Engineer: The target is a PPM-type phosphatase domain-containing protein from Halobacteriovorax.

Target sequence: MKKIVVLSKEGELKSSFNELENHYLCEVITFNFDQSSVFENLLRDDQALLLISISDWSSFDEFYTKYKMDINGTIVLVGNTESFREEKISTLCTLDRFIKGTINIDQPSYLQRPWFNLLVNPQIESIDTTDLDEVGQSIEKVMSAAINELQRVKEIHEKLVPIREESFKGMSATSKFAAGESAGGEFFDIISSDTEMLLLLARSRSYLVSSIVMNQFDELRSNSTFSDEKIDQFIKSLNLEVENSKVKEDKRKLDILFVRVDLKKMISRVWKSGNCELLIDGKKMEESEFSIERGQKLFVLSSGLLENAPGKVSLLSTVKENVSKSRREILDEVFYNLKKEKSSMFLSHDATMIIFEVNKNAIIQI

Starting minibinder: MNREDLTPDELREYERQFDIYVNNHEINVLEEIIEVSEGYMEKFPDSPAMQALLADIIEGVQARIAELREIIRELEAQGQ

Predicted structure:
């Protein structure tokens, strides 16, 4: 009979693993960290499986520092989604050969049970823990991206008016998003300083790719300046990470549109892959570098927006016919026309439209 | 469309369509977990333990997808 020893702060995990006795020939024994005299012999049992909570790091670290030399059994770290975002967990798993895996208790039981089947199997010693961590991290990335997308859609469902407005030095932006039923999603970020603005827009076809895009956008946001060469390197790094993902090849397709505006020189540069569109005052921009003028509107049309449209010409005509209206009015007209031909309340694909306006007087206020 | 402009019947239909969306969203997520798992089965073809883990994940996920499809079918029937 396999012994499964659960160690946590103050009975934190006692109910999480009791069901294992119903499915496996095992005994689940639960201790608090402060009951050391009761469990010390179990730590030395090389046939035992130790499930050790990391949810309270200080309690875990105190226990682990005291007992790590006494542990002969297999260690599995147990935590929630927040616990596993910390780099020190990956480092610990690399350094300690008795740590054979991790379990996220926030995951549904049908994702946890296969890990338990593996962990009670004598063949676990033949698996590289780095390989197990890679599989687990990929599943966590899918789940994290999916949760983020659903929360955004829930906010739209509750509010019914998902227009965002942002002001920068020299420019303003107004954007609208509508949720679609297809896997993956659309994401954008606007990073600005006193002298420049960078738009990052992407559409993924997979939640794993969405996770990669969001993490890479967050990393880029920590920078204070953006050169064309840095953006070229960023796109290369992004594409390499996407290509290495474990989704089907057709789901690795990534549509991007990045726009950098130099507000001192009044020059823009565009990086485009896939089907996004950029319009200047309603006219399609084909050049990768161009001058901008005060009072101009830059219209960013996501690939999903274009795919939802009954025809690209009709969508572009709607933008062109309404170009003199306010940014909010233009967005409302476009999305009204997009949805009026749908029998469902949800689009087939996520749709994003962003309108930038170059302020007529922004530079005067140095 | 504002929620405040909906009749009770229209609001019920709006919430039913949202519930269908939420369940379809979970299916899309779970289908991708199957695809990722299959990709790792190809990466680790000589590891029986890794093969068993990934096959168990796929089986559990497929069972959940079947449950979700039944839930969606029930929700769709309510709107007919």

Analyst: Every structure and outcome here is computed, with no measured affinity behind it.

Engineer: What happens with L53I and L54F, in the binder's second helix?

Analyst: The variant is predicted to bind far worse than the start. L53 rests against target P114, W115 and L118, whereas I53 keeps only L118 and adds N121. F54 gains packing with target V135 and I139, apparently without compensating. Binder H25 also loses its hold on target A146 and L150.

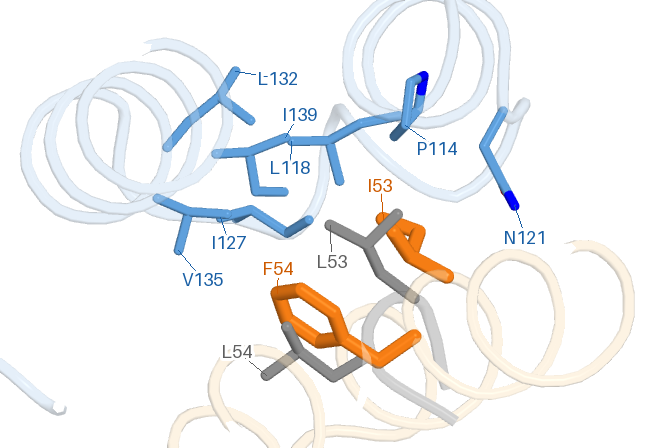
L53I and L54F near target P114, L118, V135 and I139, with old side chains gray, new ones orange and target residues blue. Only one of the repeated predictions is pictured each time, with dashes for its possible hydrogen bonds; the description keeps to bonds found in a majority of the models.

Engineer: And L53I with L54A, plus E35L in the first helix?

Analyst: That is expected to be a much weaker binder, so the start remains the running best. L35 cannot keep E35's salt bridge to target K251, I53 again misses target W115, and A54 gives up a faint contact with target V135. Lost charge pairing and altered packing may both contribute.

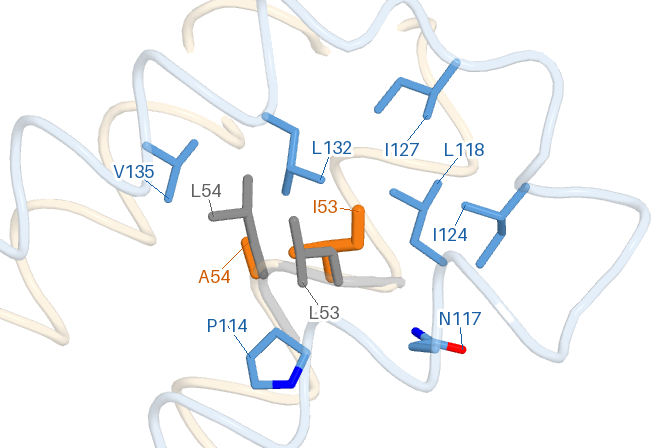
L53I and L54A beside target P114, L118, L132 and V135.

Engineer: How about P48D and A49G, early in the second helix?

Analyst: Predicted binding is essentially unchanged, and neither swap is kept. Binder position 48 has no stable target contact either way, while glycine loosens A49's packing on target I127. That methyl group seems to contribute little.

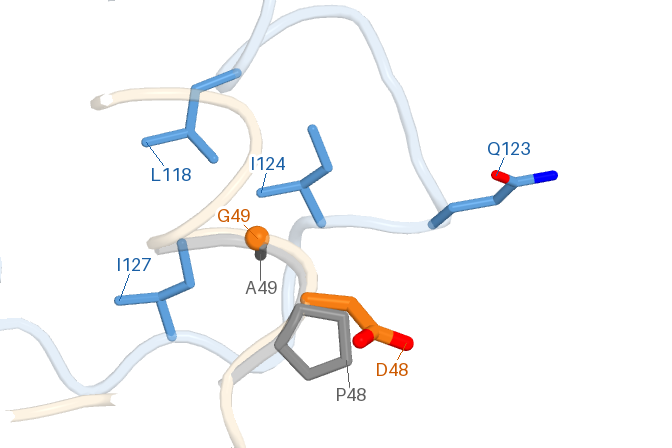
A49G and P48D with target L118, Q123, I124 and I127.

Engineer: What if A49G comes with Y21W and H25M in the first helix?

Analyst: Together they are predicted to strengthen binding, making this the running best. W21 preserves tyrosine's packing on target V153, E181 and F346 and its hydrogen bond to the G180 backbone. M25 still lies against target A146 and L150 but drops histidine's hydrogen bond. A broader ring and a flexible nonpolar chain may suit this partly hydrophobic surface, though no single swap can be credited.

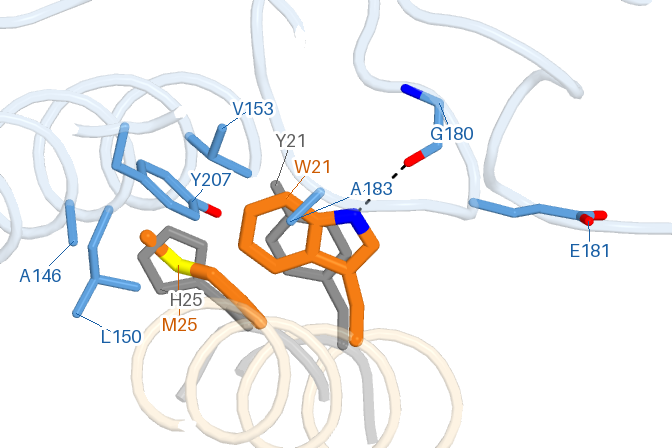
Y21W and H25M among target A146, L150, V153, G180 and E181.

Engineer: From there, what do P48L and G49F do?

Analyst: They are predicted to weaken binding. L48 finds no lasting partner, while F49 reaches target L118, Q123 and I127, where glycine made only glancing contact. The contacts don't explain the decline.

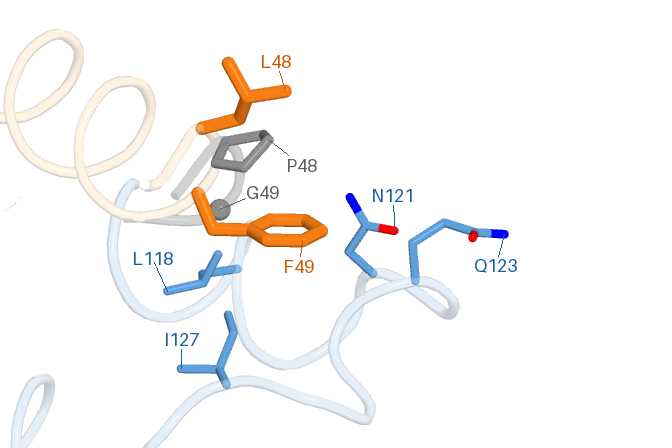
G49F and P48L near target L118, Q123 and I127.

Engineer: What about R3I in the opening loop, with E32D and E35R in the first helix?

Analyst: This variant is predicted to bind worse. E32 hydrogen-bonds to target S206 and the backbones of Y207 and L208. Of those bonds, D32 keeps only the one to Y207, probably because it is shorter. R35 loses the salt bridge to target K251, whose charge it now shares, and I3 loses arginine's hydrogen bond to target H157.

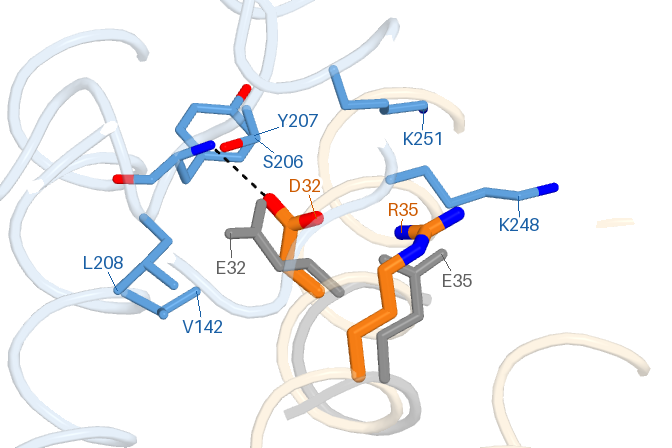
E32D and E35R with target S206, Y207, L208 and K251.

Engineer: And E32R with V36T, one helical turn along?

Analyst: Those swaps are predicted to weaken binding sharply. R32 loses all of glutamate's hydrogen bonds and merely grazes target V142 and E149. Backbone NH groups need an acceptor, which a carboxylate offers and arginine's side chain does not, so that is a likely cause. Binder position 36 stays in light contact either way.

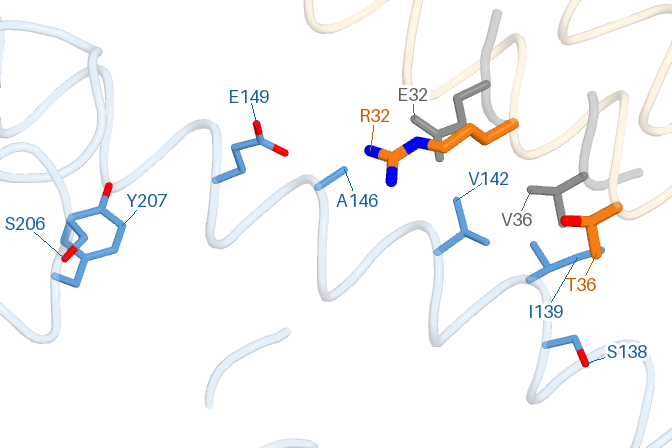
E32R and V36T beside target S138, V142, E149, S206 and Y207.

Engineer: How do E35Y and L54H fare, one in each helix?

Analyst: The result is expected to be a far weaker binder. Y35 trades the salt bridge with target K251 for packing on V247 and a hydrogen bond to the K248 backbone. H54 sits against target V135, which leucine only brushed. Losing the charge pair could be costly, as could placing a polar ring beside valine.

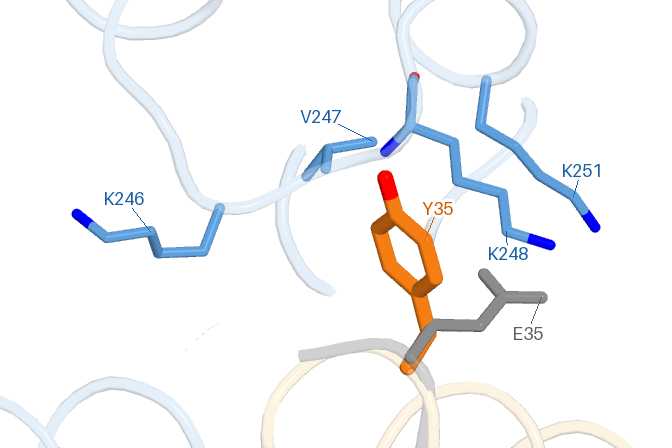
E35Y with target K246, V247, K248 and K251.

Engineer: What about L30A in the first helix and V61S in the second?

Analyst: This pair is predicted to bind better and joins the running best. Both original side chains lean on target Y110; afterwards S61 still does, while A30 hardly reaches it. Elsewhere, binder R3 gains a hydrogen bond to the target H157 backbone, though binder E26 loses one to target Y110. Smaller residues may ease crowding around that tyrosine, but their separate effects are unknown.

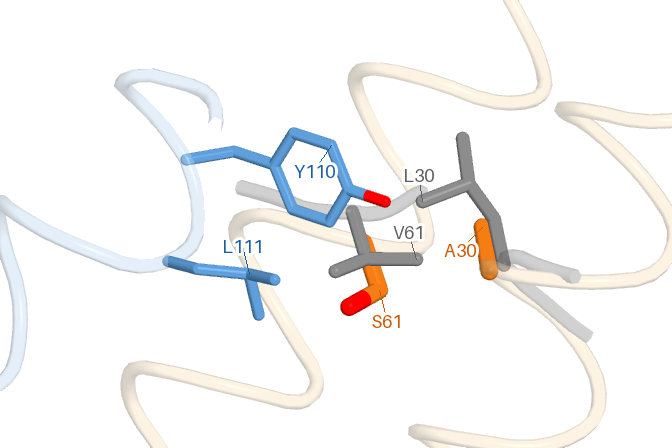
V61S and L30A next to target Y110 and L111.

Engineer: On that design, what comes of M1I at the N-terminus and W21I?

Analyst: A weaker binder is expected. W21 spans target E149, V153, E181, A183 and F346, while I21 retains only E181 and F346 and loses the hydrogen bond to target G180. Binder position 1 makes only fleeting contact in either form, so the missing indole is the likelier cause.

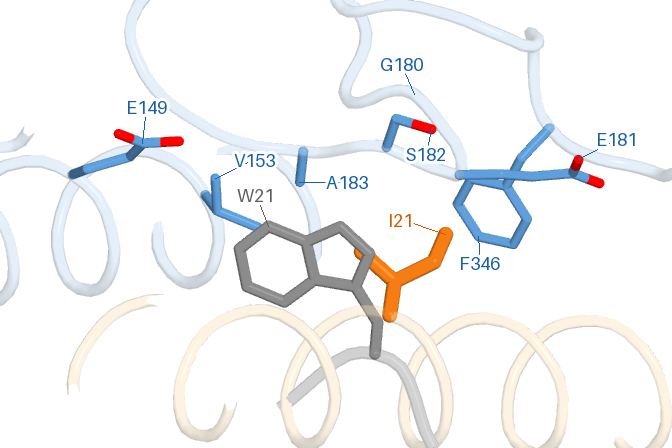
W21I amid target E149, V153, G180, E181, A183 and F346.

Engineer: And W21F, with F44K in the loop between the helices?

Analyst: That variant is predicted to bind much worse. F21 keeps target V153, E181 and F346 but loses E149, A183 and the G180 hydrogen bond. K44 stays against target D131 and even adds a salt bridge to it. An aromatic ring alone may be insufficient at binder position 21, although the loop swap could also be responsible.

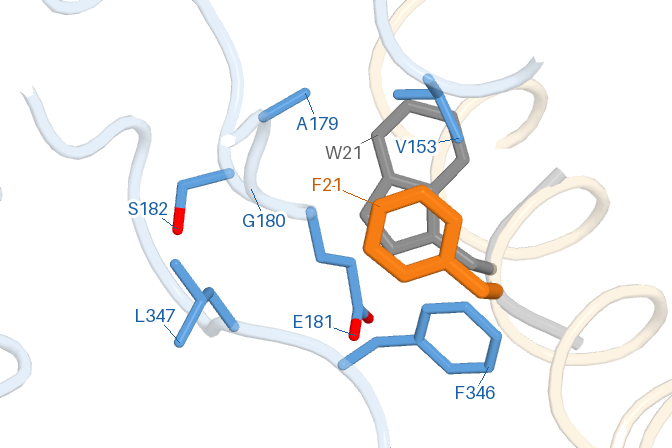
W21F near target V153, G180, E181 and F346.

Engineer: What do the neighboring swaps E35N and V36A do?

Analyst: They are predicted to weaken binding. N35 hydrogen-bonds to target K248 but gives up the K251 salt bridge, suggesting that a neutral amide is a poor substitute for an acid beside these lysines. A36 sheds valine's faint contacts with target S138 and L208.

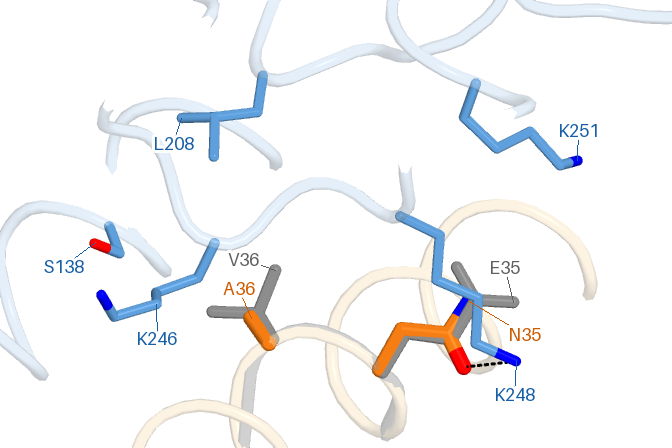
E35N and V36A with target S138, L208, K248 and K251.

Engineer: How about Y14F and M25Q in the first helix, with M50F in the second?

Analyst: The combination is predicted to bind worse. F14 keeps tyrosine's packing on target H157, L160 and M345, and F50 adds target I127 to methionine's contacts with D131, L132 and V135. Q25 exchanges packing on target L150 and A183 for hydrogen bonds to Y207 and the E181 backbone. Those bonds may not repay the lost nonpolar contact, but the swaps cannot be separated.

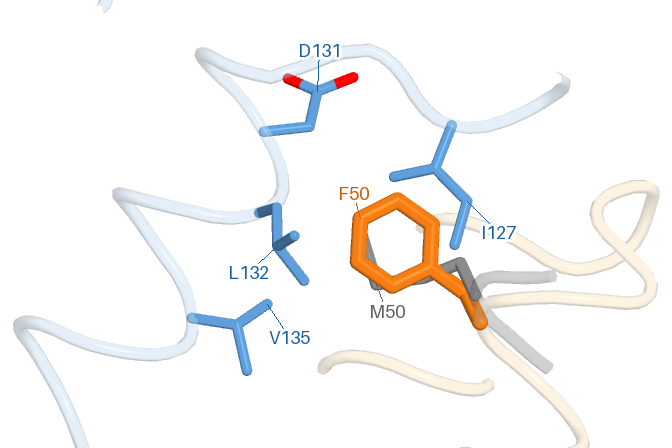
M50F beside target I127, D131, L132 and V135.

Engineer: Which design comes out best overall?

Analyst: The one carrying Y21W, H25M, L30A, A49G and V61S. It is predicted to bind better than the start, and its interface is modelled with confidence.

Final sequence: MNREDLTPDELREYERQFDIWVNNMEINVAEEIIEVSEGYMEKFPDSPGMQALLADIIEGSQARIAELREIIRELEAQGQ

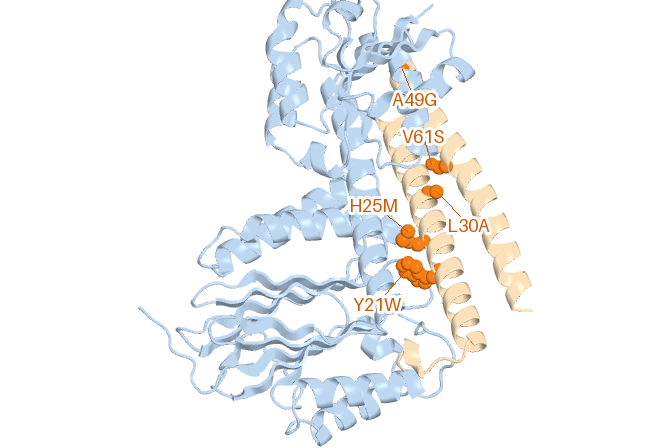
The final complex, with the target pale blue, the binder pale orange and side chains that differ from the start as orange spheres.

Engineer: So what does this target want from a binder?

Analyst: In the first helix, the predictions favor a large aromatic hydrogen-bond donor at 21, facing target V153, G180 and F346, and a nonpolar chain at 25 against target L150. They favor glutamate at 32 for target S206 through L208, and at 35 for target K251. In the second helix, they favor leucine at 53, against target P114, W115 and L118, and at 54. Small residues at 30 and 61 together appear to suit target Y110. Binder Y40 and K43 also make polar contacts with target E134, though no variant tests them.

Since the swaps come in groups, each preference is an inference. The predictions argue against shortening or reversing the acid at 32, removing the acid at 35, using isoleucine at 53, or losing the donor at 21. They also show that added contacts, as with phenylalanine at 49, need not improve predicted binding.